User: The target is a pyridoxamine 5'-phosphate oxidase N-terminal domain-containing protein from unclassified Candidatus Saccharibacteria.

Target sequence: MNEHIQNVLKNNALLVLSTICDDGAPWGTPVHFAYDEKYLYWFSFDNSTHSTNITRDGRVFITVFSTTQNPTAKEDRSALYISTHAQALEGEDAVVAQDIFADRVSGERKLGEGAHMYRAAIGTLNEEKSDGQRYYLRSSGQ

Starting nanobody, numbered sequentially: DVQLQASGGGSVQAGGSLRLSCVASQNGLLPTVAGWYRQVPGSQRERVALISGEYQWYAGSVEGRFTISRDNAKNSIYLQMNNLKPEDSAVYYCRARDEEVYWGQGTQVTVSS

A model of the two together, with the target as the first chain:
């Protein structure tokens, strides 16, 4: 994984998840996330709007960027722009994802009964569209 | 309470192999999710491999070279490390999680070029 992409993931607690509503409108939801070299992971209740949207259509757009409250601070302004697919996890995949998530995001999360771990592939860098600040990634999903 | 004992570390030349073992105490069962982490001095522990049931997860840097396995009868997990590289040199810790996190003591792996 590109070290700049890795730094953006490491240094930021939230991703913004853009999902597709029933009527085709965009819906944006910030969620806490964890990651490995291939995937982003988050926990959600299935009846949330973004989870309902994903169940209907797994196509999502994810952004990760600095949320600092100091607009005059000099800091890394790098951001990720990820076109990918999200899905709820089941079985042992969900258990491992929950373990990865719990290493990074504190608090109790109980799987089952209307709540799941979700994941999305980080995908591959589009070097032609990307620059030293904006990193565009794409996964076709499955 | 679960107590974990890690063993199997040592020194090996690059390209060599080692097998790490982690045994849970007689008074506790290995939790459902268990695995191996490693740490180089001055860095945070990094996740190397996890196992839950038949599902195995690997860090990309070790995928294809390391294999995690579990033997429930012996209350143990193992890490077979093949084609070792100098970058694999670290203290390796076994870890297991249920509602709480349990760590074993570290076992040193040193790979010389």

Expert: All structures and binding effects here are computed, not measured.

User: Does substituting T to I at position 32, L to V at 50 and Y to V at 55 make the nanobody a stronger or weaker binder?

Expert: A far weaker one, as predicted. In CDR2, Y55 packs against target E92, D93 and V96, while L50 and CDR1's T32 only graze that helix. Shorter valines may cover it poorly, but the mutant has no reliable pose to show this.

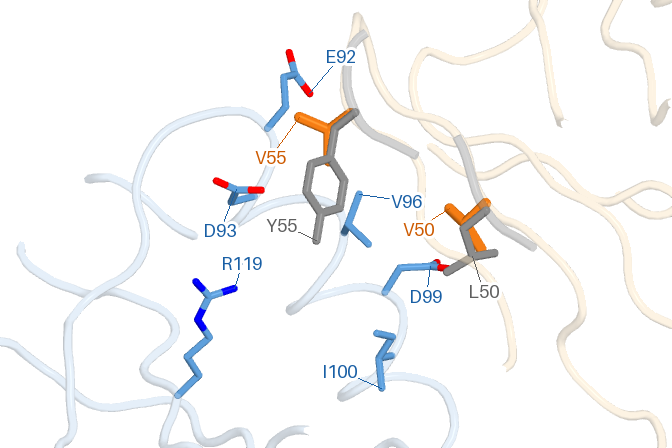
Y to V at 55 and L to V at 50 (old gray, new orange), with target E92, D93, V96 and I100 (blue). Throughout, dashed lines are the polar contacts of just the one model drawn; the text counts only contacts that most of the models share.

User: Is binding increased, decreased or unchanged by L to P at position 50, G to Y at 53 and A to G at 59?

Expert: Predicted binding is greatly decreased, with no dependable placement. All three original CDR2 residues touch the target only lightly. Proline removes a backbone hydrogen-bond donor and glycine swaps alter flexibility, so CDR2's shape may suffer.

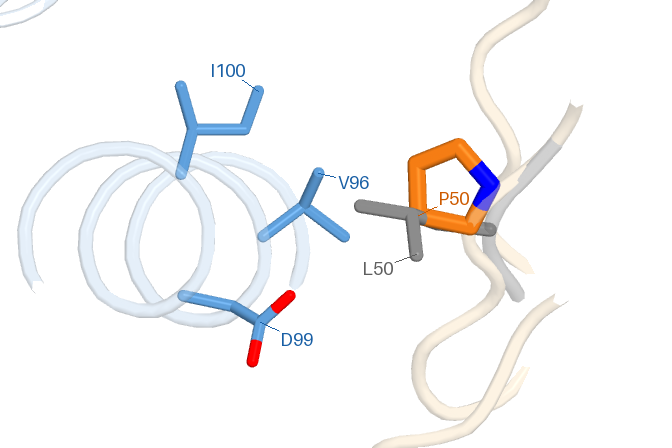
L to P at 50, overlaid on the earlier pose beside target V96, D99 and I100.

User: Is binding enhanced by L to I at position 29, T to Y at 32 and S to A at 52?

Expert: No, it is predicted to diminish. Alanine cannot keep S52's side-chain hydrogen bonding near target E92, and tyrosine adds bulk beside target V95; L29 has no stable contact. The new pose is uncertain, and no substitution can be singled out.

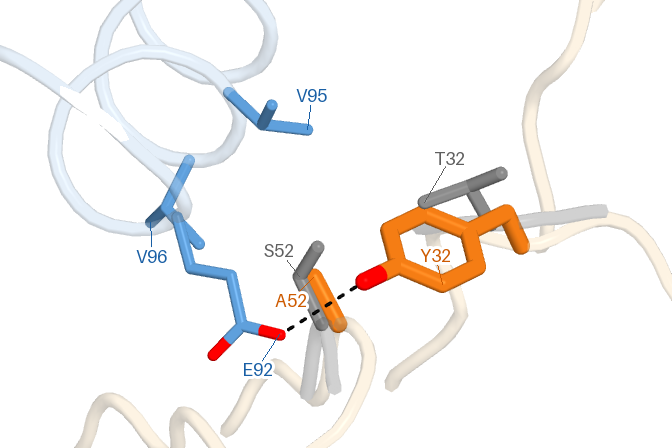
S to A at 52 and T to Y at 32, near target E92, V95 and V96.

User: Stronger or weaker with V to G at position 33, S to K at 52 and G to S at 53?

Expert: Much weaker in the prediction, without a convincing pose. CDR1's V33 rests against target V95 and D99. Glycine removes that packing surface, and lysine may be too long for S52's place.

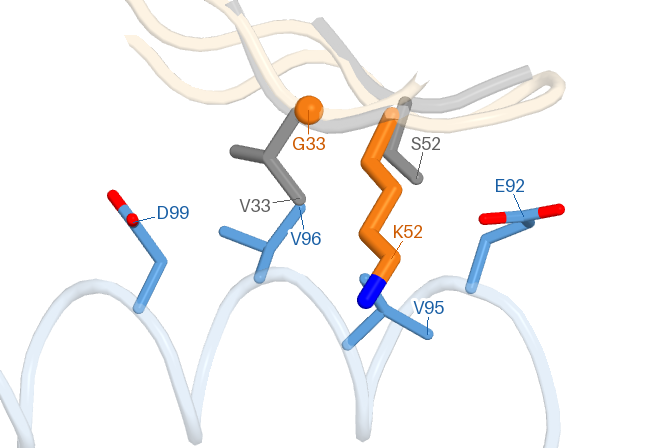
S to K at 52 and V to G at 33, overlaid on the earlier pose beside target E92, V95 and D99.

User: Classify the effect of W to E at position 57, R to K at 95 and R to N at 97.

Expert: Sharply decreased predicted binding, with no settled pose. W57 hydrogen-bonds to target D36 and covers V96 and I100, while both CDR3 arginines form salt bridges with target D99 and D103. Losing an aromatic ring and adding negative charge probably suits this acidic surface poorly.

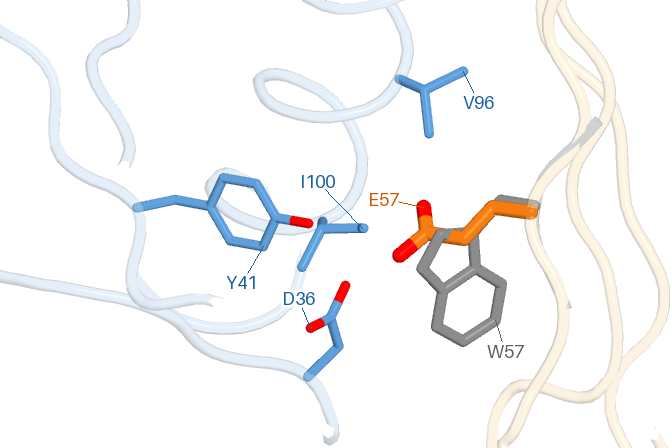
W to E at 57, overlaid on the earlier pose beside target D36, V96 and I100.

User: Do S to A at position 52, E to K at 54 and Y to A at 55 enhance binding?

Expert: Yes, predicted binding is greatly enhanced, making this the best design so far. Position 52 trades its hydrogen bond to target E92 for packing against V95. Position 54, previously without stable contact, gains a backbone hydrogen bond to E92. A55 keeps only E92 of tyrosine's partners, and L50 now meets target I100. Smaller side chains may let CDR2 settle closer, and lysine may ease charge repulsion, though their contributions are inseparable.

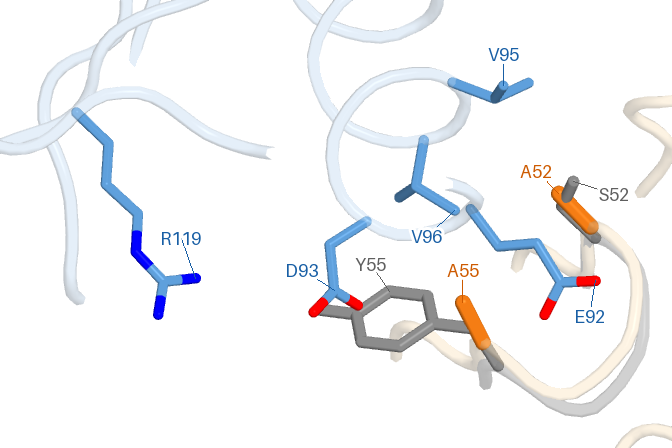
Y to A at 55 and S to A at 52, near target E92, D93, V95 and V96.

User: Building on that, is the binder stronger or weaker with G to N at position 28, K to E at 54 and A to I at 55?

Expert: Weaker, as modelled. Contacts do not explain it: position 28 stays unengaged, 54 keeps its backbone bond to target E92, and 55 still packs there. Restoring a negative charge beside E92 may contribute.

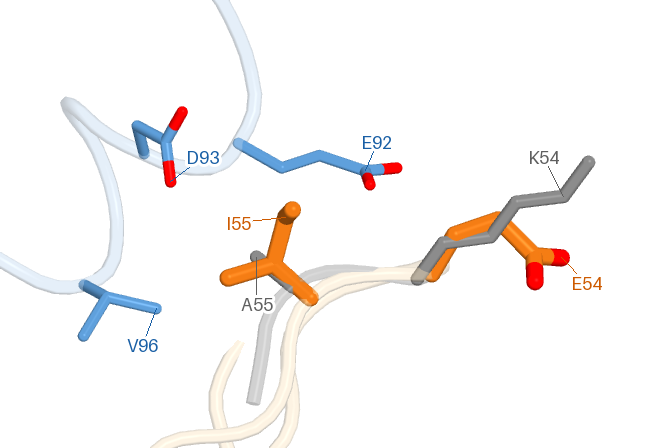
A to I at 55 and K to E at 54, near target E92, D93 and V96.

User: How would you classify G to Y at position 53, K to H at 54 and R to N at 95?

Expert: As a large predicted decrease, with no trustworthy pose. Neutral asparagine cannot replace R95's salt bridges to target D99 and D103. Tyrosine may also crowd target E92, which G53 skims and K54 bonds to.

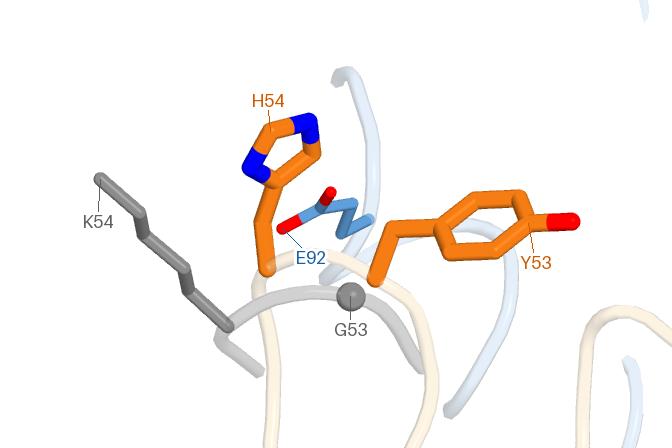
K to H at 54 and G to Y at 53, overlaid on the earlier pose beside target E92.

User: Is binding enhanced by T to Y at position 32, A to S at 34 and A to L at 55?

Expert: No, computed binding is greatly diminished. Y32 gains a hydrogen bond to target E92, L55 adds a backbone bond there and reaches target V96, and 34 remains unengaged. However, L50 loses target I100. The bulkier residues may shift the fit unfavorably despite their new contacts.

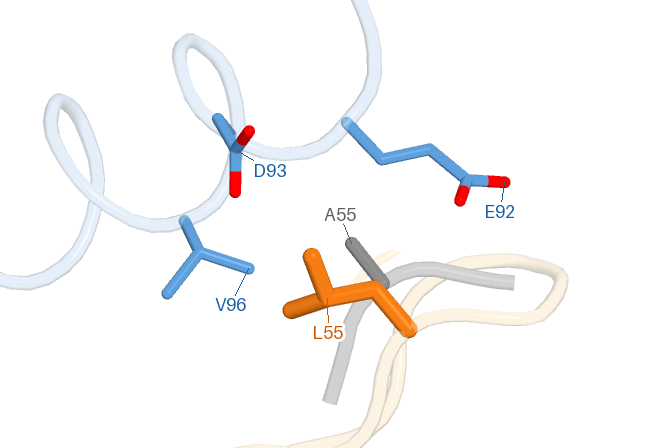
A to L at 55, near target E92, D93 and V96.

User: Stronger or weaker with L to I at position 29, P to S at 31 and E to S at 99?

Expert: Predicted stronger, so this becomes the best design so far. None of these positions holds a target contact before or after, leaving the gain unexplained. Removing CDR3's glutamate might reduce long-range repulsion, or replacing proline might relax CDR1.

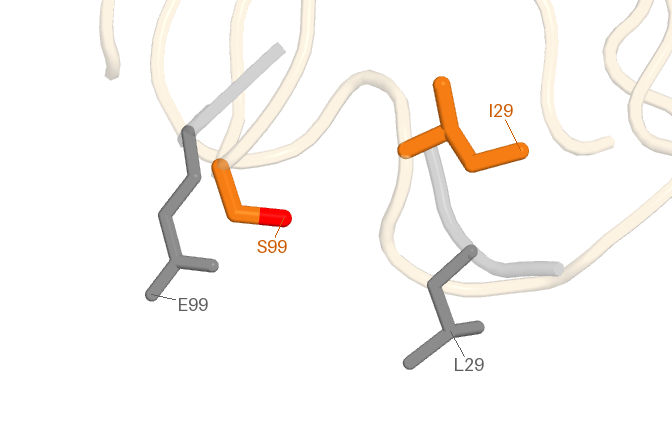
E to S at 99 and L to I at 29, with no target residue close enough to draw.

User: From there, classify L to M at position 50, G to L at 53 and R to W at 95.

Expert: Expected binding is greatly decreased, and the placement is unresolved. Tryptophan puts uncharged bulk where R95 pairs with target D99 and D103. The other substitutions may disturb L50's packing against target I100 or crowd E92.

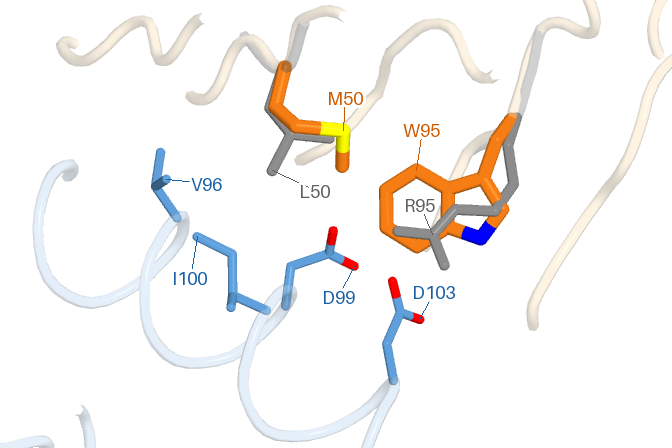
L to M at 50 and R to W at 95, overlaid on the earlier pose beside target D99, I100 and D103.

User: Do T to L at position 32, A to Y at 59 and R to Y at 97 enhance binding?

Expert: No, it is predicted to fall steeply, with no clear pose. T32 and A59 merely brush target V95 and E37, whereas R97 bridges to target D99 and D103. Lost charge is a plausible cause, alongside added bulk.

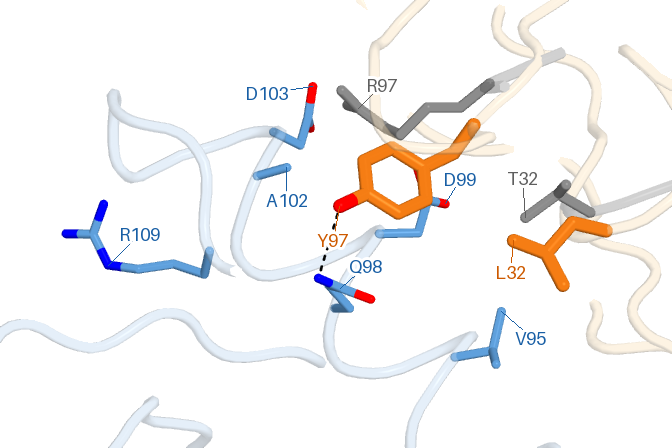
R to Y at 97 and T to L at 32, near target V95, D99 and D103.

User: Is the mutant with V to R at position 33, W to N at 57 and R to V at 97 stronger or weaker?

Expert: Far weaker by prediction, and not reliably placed. Asparagine lacks W57's broad surface for target V96 and I100, and valine cannot form R97's salt bridges. Arginine may not fit V33's spot against target V95.

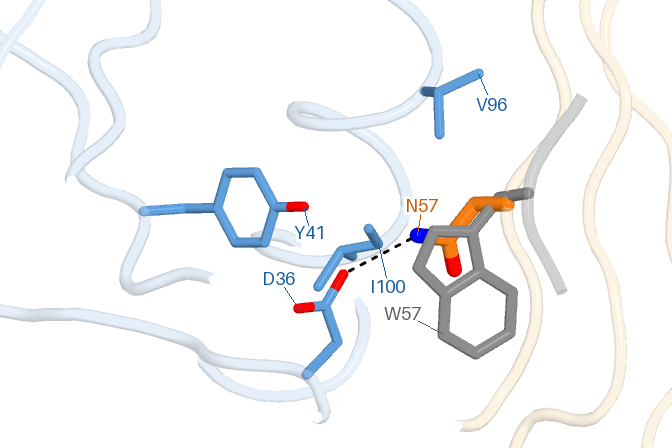
W to N at 57, near target D36, Y41, V96 and I100.

User: Classify V to F at position 33, L to I at 50 and A to V at 52.

Expert: Modelled binding is greatly decreased, with an uncertain pose. V33 and A52 both nestle against target V95, and L50 against target I100. All remain hydrophobic, suggesting that size and branching matter here.

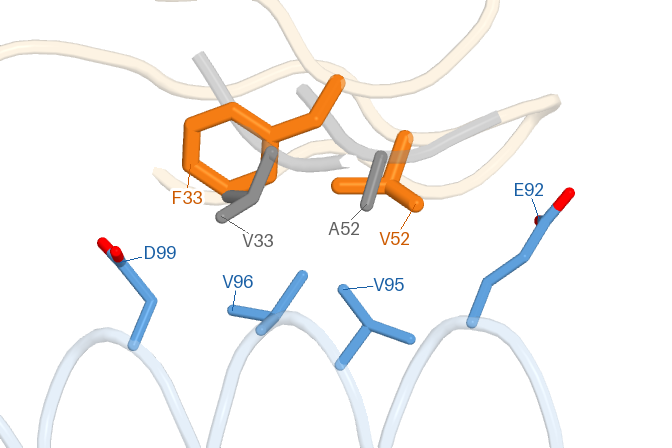
A to V at 52 and V to F at 33, near target E92, V95 and D99.

User: Is binding enhanced by V to N at position 33, L to N at 50 and R to A at 97?

Expert: No, it is expected to be much diminished, and no firm pose emerges. Polar asparagines probably match target V95 and I100 poorly compared with V33 and L50, while alanine forfeits R97's salt bridges.

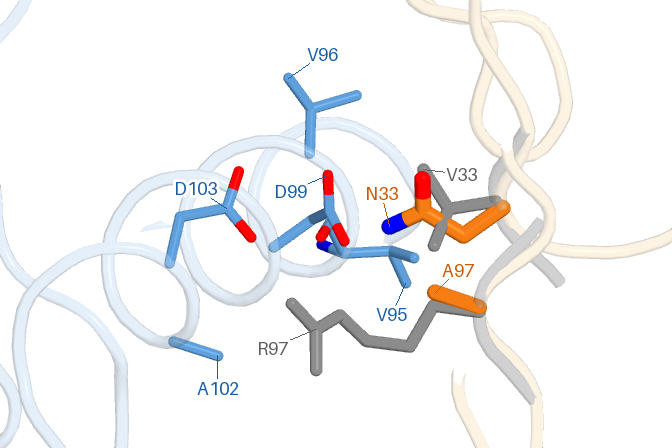
V to N at 33 and R to A at 97, overlaid on the earlier pose beside target V95, D99 and D103.

User: Stronger or weaker with K to M at position 54, R to Q at 95 and R to H at 97?

Expert: Predicted far weaker, with no secure placement. Largely neutral residues replace positive ones by target E92, D99 and D103, probably removing much of the electrostatic attraction.

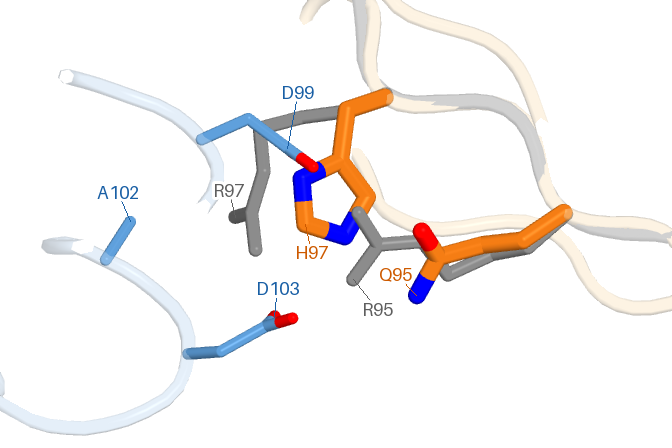
R to H at 97 and R to Q at 95, overlaid on the earlier pose beside target D99, A102 and D103.

User: Which design is best overall?

Expert: The one carrying I29, S31, A52, K54, A55 and S99, predicted to bind far better than the start: DVQLQASGGGSVQAGGSLRLSCVASQNGILSTVAGWYRQVPGSQRERVALIAGKAQWYAGSVEGRFTISRDNAKNSIYLQMNNLKPEDSAVYYCRARDSEVYWGQGTQVTVSS

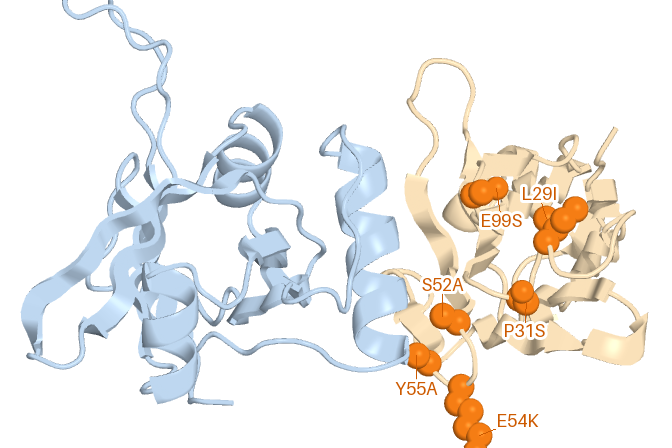
The final complex, target pale blue and binder pale orange, with substituted side chains as orange spheres.

User: What does this target want from a binder?

Expert: The predictions favor positive charge and compact packing along its acidic helix. Binder R95 and R97 pair with target D99 and D103. Small hydrophobic V33 and A52 meet target V95, while L50 and aromatic W57 cover target I100. K54 and small A55 sit by target E92. Framework Y37, R47, G60 and E63 add contacts but are untested.

Because substitutions come in groups, individual preferences remain inferences. The predictions favor avoiding arginine losses in CDR3, extra acidic residues, polar replacements for the hydrophobic contacts, and bulk at positions 32, 33, 52, 53 and 55.